The target is a NIPSNAP domain-containing protein from Actinomycetota, or possibly one domain of it. Its binding site combines strands, helices and loops, with hydrophobic patches lying among charged side chains.

Target sequence: MAIVQLRRYELVPGTMDDFVAWFPRIVPVRAQYGFEVLFAYADRERNEFTWAVRYDGDLAAYEAQLEVYNASPERAAVFEGQPQRVATMHLALVDPVA

Our starting design, a 69-residue minibinder: QQQQEETGAQQFMRRARRELARAVRRGDLSALRNLYWQFDDFFANSEEAQRLRRRIRRAYYYFLYYYSR

Predicted starting complex, target first:
């Protein structure tokens, strides 16, 4: 019934502060398209950023809505002019336990 | 300095190309899907990045279709 995707990013060195300052702009746009941000945490010791989104639907519906989000003017506005701060992404569909 | 610190976009693109080649060689649908998701929040909007994203998408749907037959 629901998709939960965990997203763990290894950031480019020296970019954590800028990433953390920018990231909150994504949250309302994600929500507008049905992606609830469950949490978002900065691990400064490892220079990693971990967050998760929830979508009420199956995998096919999730992927279809991602195409809509990726094409949206709201997403384009949030990413405009932003450098790539993520070096490596570790993404998984996960089951909530608690 | 640019040579030493290769941009985040360049690093991401190089890794993505390696991962795509590996996933295609293996016919690894799950890896292709995961790689395509990584471009959901890719910051650089260069023509090269868009081209790679389309290559990943094409490979993903090719194997998705292939395995569904």
């Amino acid at each position: 019934m629901a998709i939960v995707q965990l997203r763990r990013y290894e950031l480019v060195p020296g970019t954590m502060d800028d990433f953390v300052a920018w990231f909150p702009r994504i949250v309302p746009v994600r929500a507008q398209y049905g992606f609830e941000v469950l949490f978002a945490y900065a691990d400064r010791e490892r220079n990693e950023f971990t967050w998760a989104v929830r979508y009420d639907g199956d995998l096919a519906a999730y992927e279809a809505q991602l195409e809509v989000y990726n094409a949206s003017p709201e997403r384009a506005a949030v990413f405009e002019g932003q450098p790539q701060r993520v070096a490596t992404m570790h993404l998984a569909l996960v089951d909530p336990v608690a | 300095q640019q040579q030493q610190e290769e941009t985040g976009a360049q690093q991401f693109m190089r890794r993505a190309r390696r991962e795509l080649a590996r996933a295609v060689r293996r016919g690894d649908l799950s890896a292709l899907r995961n790689l395509y998701w990584q471009f959901d929040d890719f910051f650089a909007n260069s023509e090269e990045a868009q081209r790679l994203r389309r290559r990943i998408r094409r490979a993903y749907y090719y194997f998705l279709y292939y395995y569904s037959r």

The target offers basic R7 and R30, acidic E63 and E67, nonpolar M89, L91 and L93, and a loop around Q84. The binder meets these mainly with its second helix and the following loop. Every structure and change in binding here is predicted by computer, with nothing measured at the bench. We compare each candidate with the parent sequence, the best design up to that point.

## Candidate 1: W37F/R53Y

W37F/R53Y is a poorer predicted binder. In the parent sequence, W37 in helix 2 rests against target Q5 and L93, while R53 in helix 3 only grazes the target. A smaller ring at 37 may cover that surface less well, but no reliable binding pose emerges to show this.

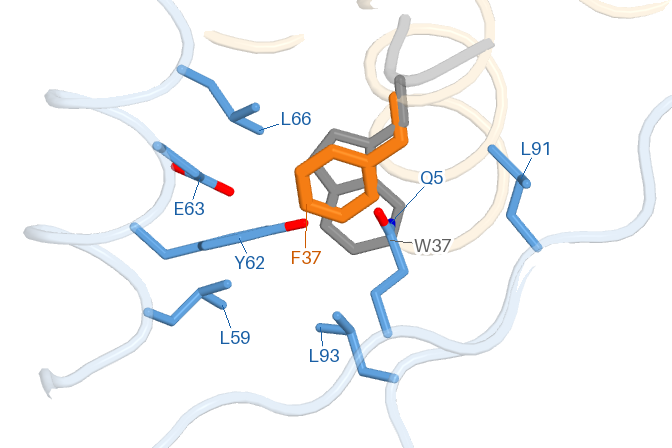
W37F near target Q5, Y62 and L93, with the old side chain gray, the new one orange and target residues blue. In every panel, a dashed line is a polar contact in that particular model; only those that persist from model to model count as bonds in the text.

## Candidate 2: N34L/Y60W

N34L/Y60W also gives a poorer predicted binder. Binder N34 hydrogen-bonds to the backbone of target L91, and binder Y60 to target E63. Leucine has no polar side-chain group and tryptophan lacks the hydroxyl, so lost hydrogen bonds are a plausible cause, though the candidate's placement is uncertain.

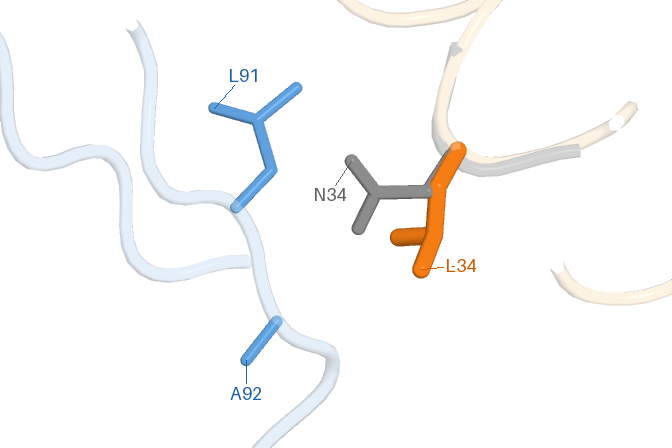
N34L beside target L91 and A92.

## Candidate 3: R33F/F43Y

With R33F/F43Y we get a far poorer predicted binder, which cannot be placed with confidence. The first mutation removes the charge that pairs with target E63. The second adds a hydroxyl to a loop residue nestled against target F19, W22 and F79, aromatic surroundings that may accept it badly. Either could be responsible.

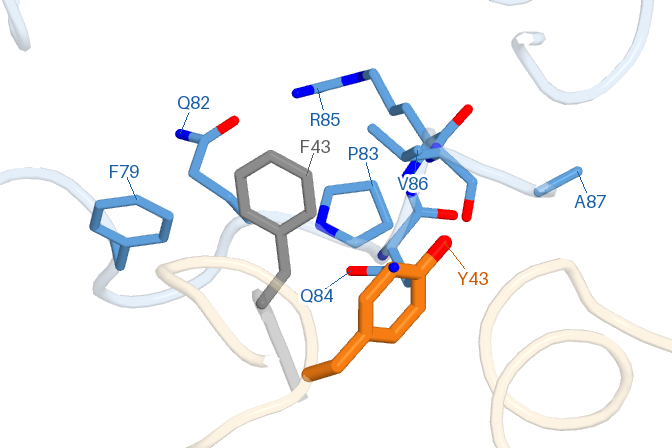
F43Y, laid onto the parent sequence's pose, near target F79, Q82, P83 and Q84.

## Candidate 4: A16V/L64K

A16V/L64K is a better predicted binder. Neither original residue keeps steady contact with the target, and neither does V16 in helix 1. But K64 reaches from helix 3 to form a salt bridge with target E63.

Elsewhere, binder W37 gains packing against target Y62, the backbone of binder F39 bonds to target R75, and binder D40 pairs with target R7, while binder R15 loses its hydrogen bond to target T88. Lysine facing an acidic patch is an attractive explanation, although valine may contribute. We carry both forward.

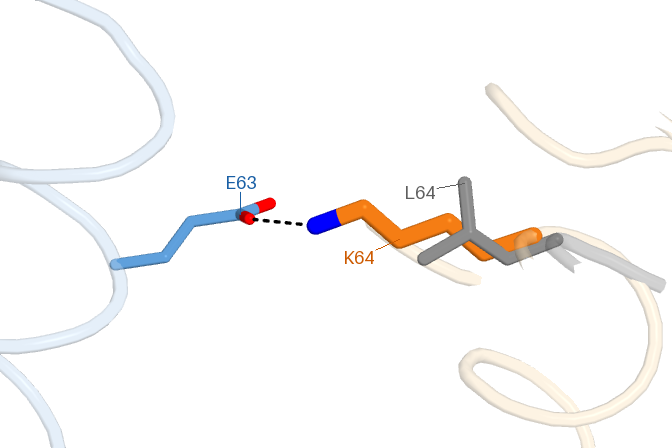
L64K beside target E63.

## Candidate 5: F42V/F43P

Changing two loop neighbours, F42V/F43P, yields a better predicted binder. V42 keeps the backbone hydrogen bond to target R75 and the packing against target Q84. P43 still lies against target F79, Q82 and Q84, but gives up target F19, W22 and P83 and a backbone bond to Q84. Binder F12 also leaves target M89, and binder D40 loses its salt bridge.

These losses don't explain a gain; perhaps proline stiffens the loop in a suitable shape. Both mutations join the parent sequence.

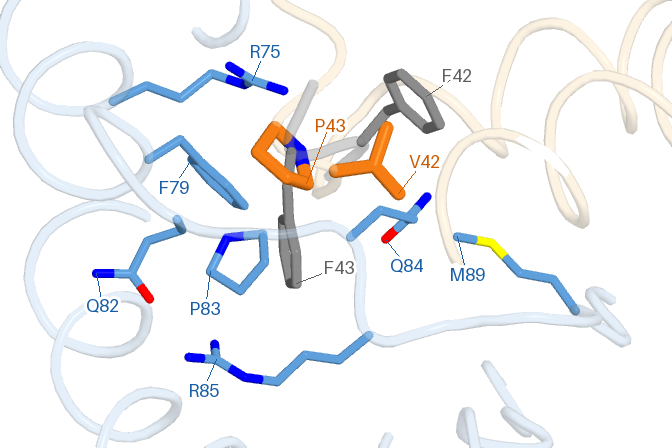
F42V/F43P with target R75, F79, Q82 and Q84.

## Candidate 6: W37I/F39D

W37I/F39D makes a much poorer predicted binder, with no dependable pose. By now W37 spans target Q5, L59, Y62 and L93, an area isoleucine would struggle to cover. F39 bonds to target R75 through its backbone, so aspartate might act indirectly, by unsettling helix 2.

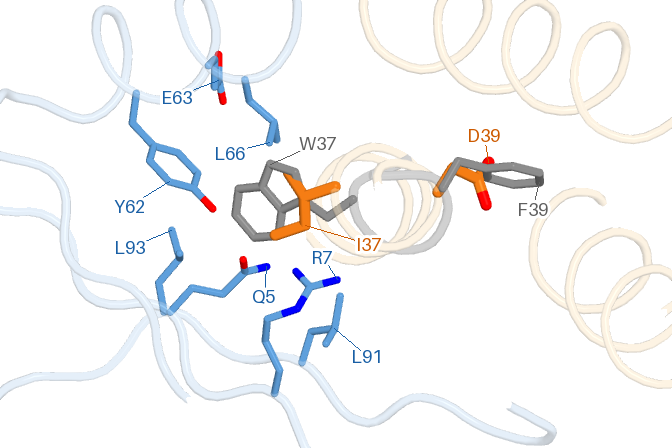
W37I/F39D with target Q5, R7, Y62 and L93.

## Candidate 7: F12Q/D41V

Next comes F12Q/D41V, a far poorer predicted binder. In the parent sequence, F12 leans on target Q84, while loop residue D41 forms salt bridges with target R7 and R30, hydrogen-bonds to target Y69 and touches target W51. Valine can supply none of those polar interactions. That is a likely cost, though the new complex is too uncertain to inspect.

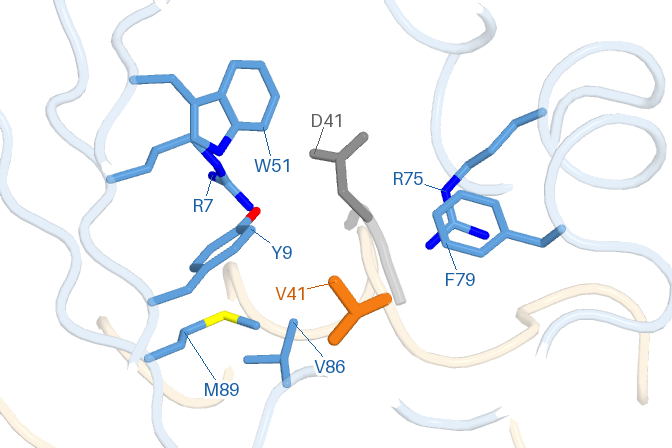
D41V among target R7, Y9, W51 and F79.

## Candidate 8: D41S/P43N

D41S/P43N is likewise a much poorer predicted binder. S41 hydrogen-bonds to target R7 and Y9, but both of aspartate's salt bridges are gone. N43 bonds to the backbone of target F79 and Q82, retaining only F79 of proline's packing partners. Binder D40 regains target R7, while binder W37 loses target L59 and Y62. Neutral hydrogen bonds may be a weak substitute for a charge between two arginines.

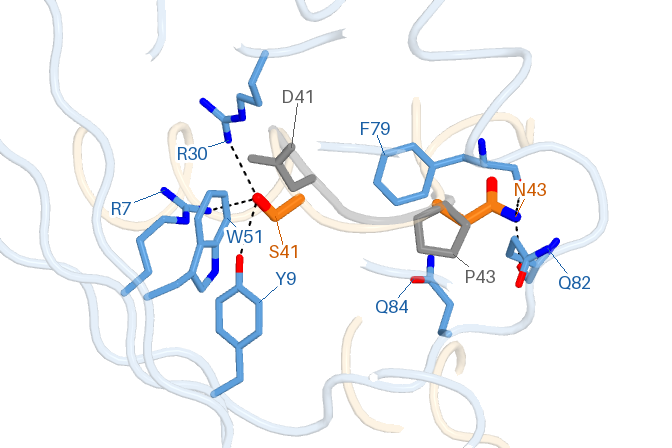
D41S/P43N with target R7, Y9, R30, F79 and Q82.

## Candidate 9: G8T/Y36P

G8T/Y36P produces a far poorer predicted binder, and its position on the target is unresolved. Binder Y36 normally packs against and hydrogen-bonds to target E67. Proline removes that side chain and may distort helix 2. Threonine could also crowd the spot where binder G8 skims target V12, Q84 and V86.

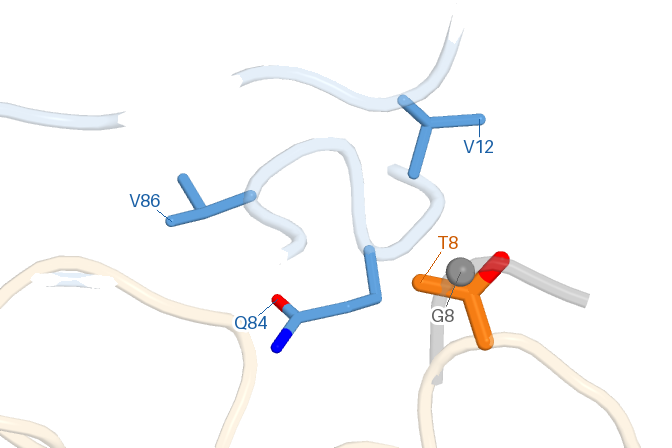
G8T near target V12, Q84 and V86.

## Candidate 10: R15K/W37Y

The pair R15K/W37Y is a much poorer predicted binder. R15 bonds to the backbone of target A87 and rests on T88; lysine hardly reaches either. Y37 keeps the backbone bond to target R7 and contact with target Y62, but trades target Q5, L59 and L93 for E63 and L66. Binder D40 again pairs with target R7. Preserving charge and aromatic character is apparently not enough.

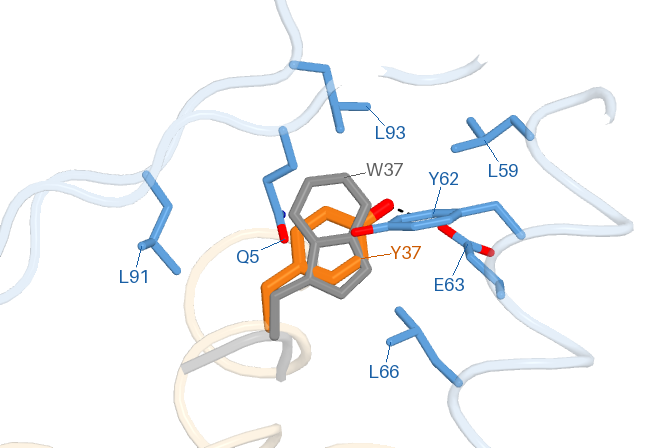
W37Y among target Q5, L59, Y62, E63, L66 and L93.

## Candidate 11: F12L/Y36W

From F12L/Y36W comes another far poorer predicted binder. L12 only brushes target Q84, where phenylalanine packs. W36 still lies against target E67 but lacks tyrosine's hydrogen bond. These losses may outweigh new contacts from binder R33, W37 and D40 to target L59, L66 and R7, respectively, though they hardly explain so large a drop.

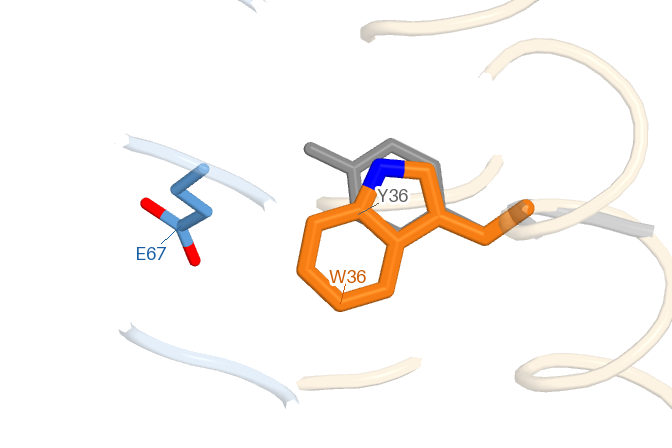
Y36W beside target E67.

## Candidate 12: Q38K/D41T

Q38K/D41T is a much poorer predicted binder, without a trustworthy pose. Lysine replaces a glutamine lying against target M89 and L91, and threonine removes the carboxylate paired with target R7 and R30. Both make the binder more positive near those arginines, which is probably unfavorable.

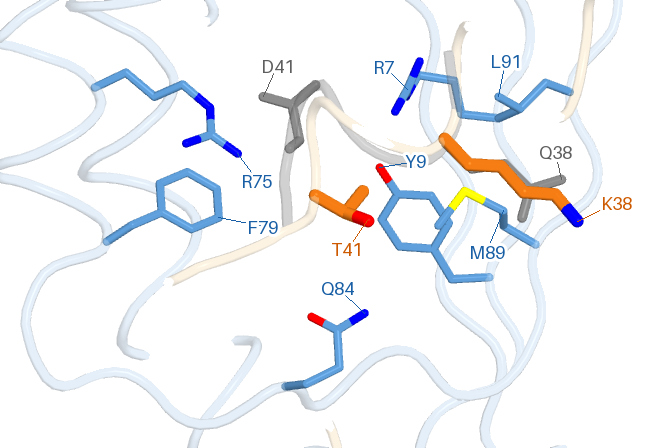
Q38K/D41T with target R7, Y9, M89 and L91.

## Candidate 13: F12H/R33H

Two histidines, F12H/R33H, give a far poorer predicted binder that settles into no clear placement. R33 now makes only glancing contact with target L59 and E63, whereas F12 packs against target Q84. A more polar ring at 12 may weaken that packing, but we cannot separate the two mutations.

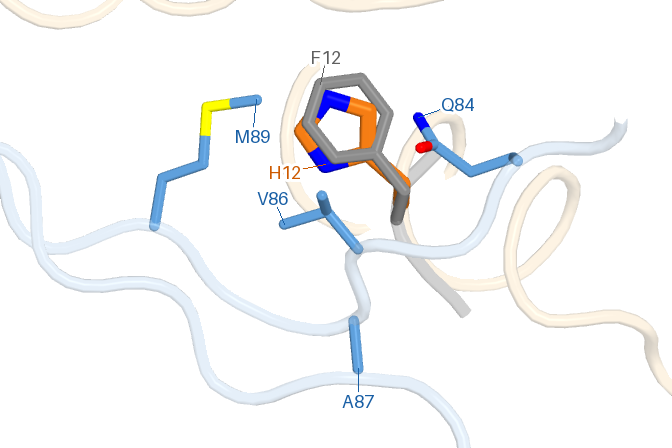
F12H near target Q84, V86, A87 and M89.

## Candidate 14: D40W/P43W

With D40W/P43W, we again have a much poorer predicted binder. Binder D40 touches target L66 and hydrogen-bonds to target N70 and, through its backbone, R75. Binder P43 fits against target F79, Q82 and Q84. Two bulky rings may disrupt this stretch, although there is no reliable structure to confirm it.

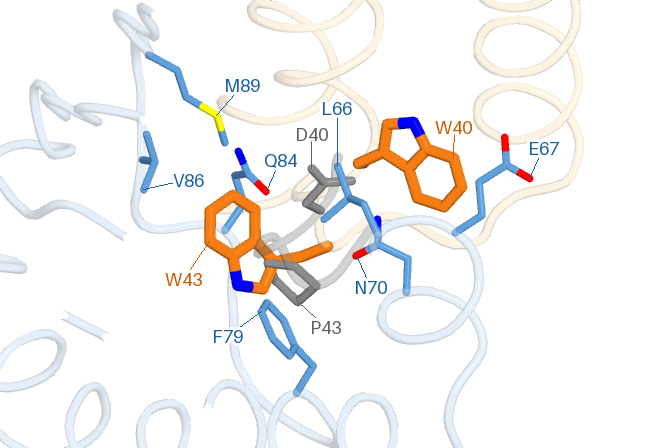
D40W/P43W with target L66, N70, F79 and Q84.

## Candidate 15: F39I/N45L

F39I/N45L is a poorer predicted binder. Position 39 loses its backbone bond to target R75, and position 45 its faint contact with target F79. Binder Y36 stops packing against target E67, and binder W37 loses target Q5 and R7, although binder F12, R15 and R33 gain contacts. A beta-branched isoleucine might shift helix 2 and disturb its neighbours.

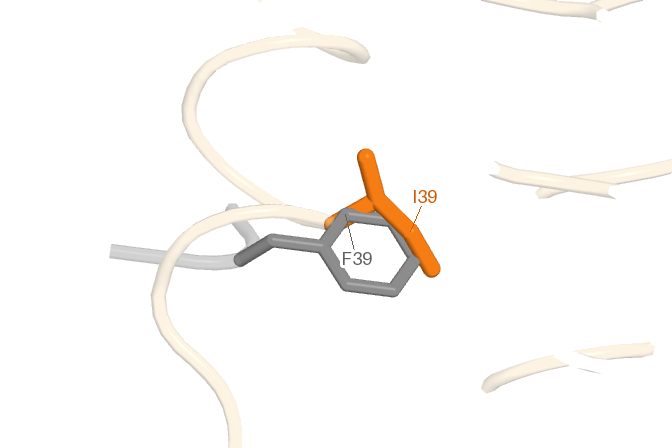
F39I, with no target residue close enough to be drawn.

## Candidate 16: Q38E/A44R

Q38E/A44R is a better predicted binder. E38 stays against target M89 but lets go of L91. Where alanine has no steady contact, R44 hydrogen-bonds to both the side chain and backbone of target N70, despite the like charge of target R75 nearby. Binder W37 adds target L66, and binder N45 bonds to the backbone of target Q82, while binder N34 loses its bond to target L91.

The new hydrogen bonds may help, as may an acid in the neighbourhood of target R7, but neither mutation is tested alone. We keep both.

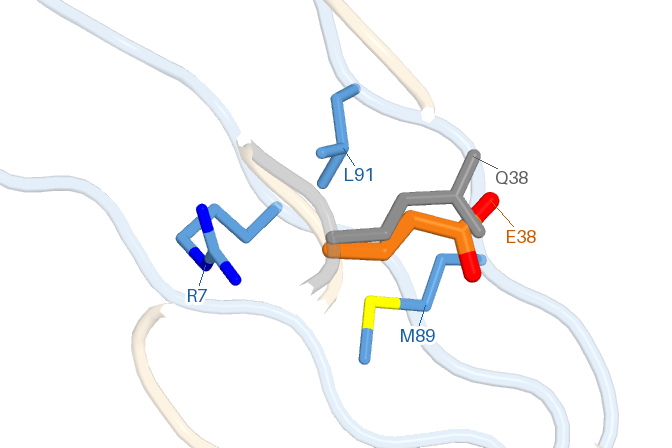
Q38E near target R7, M89 and L91.

## The resulting design

Candidate 16 is the best overall and a far better predicted binder than the start, carrying A16V/Q38E/F42V/F43P/A44R/L64K.

Its sequence: QQQQEETGAQQFMRRVRRELARAVRRGDLSALRNLYWEFDDVPRNSEEAQRLRRRIRRAYYYFKYYYSR

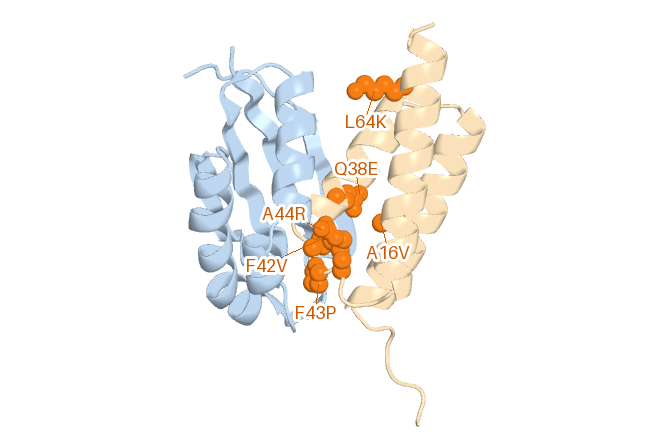
The whole final complex, with the target pale blue, the binder pale orange and side chains that differ from the start as orange spheres.

So what does this target want? Because the mutations come in pairs, our reading of each position is an inference. The predictions favor tryptophan at binder position 37, spread across target Q5, L59, Y62, L66 and L93, and aspartate at 41, paired with target R7 and R30. Facing the target's acidic E63 and E67, they favor tyrosine hydroxyls at 36 and 60 and positive charges at 57 and 64.

In the binder's loop, they favor compact valine and proline at 42 and 43, followed by an arginine that reaches target N70. Binder F12, R15, E38, F39 and D40 supply supporting contacts. The predictions argue against neutralizing D41, shrinking W37, replacing F12 or F39, putting proline into helix 2, or crowding both 40 and 43 with large rings.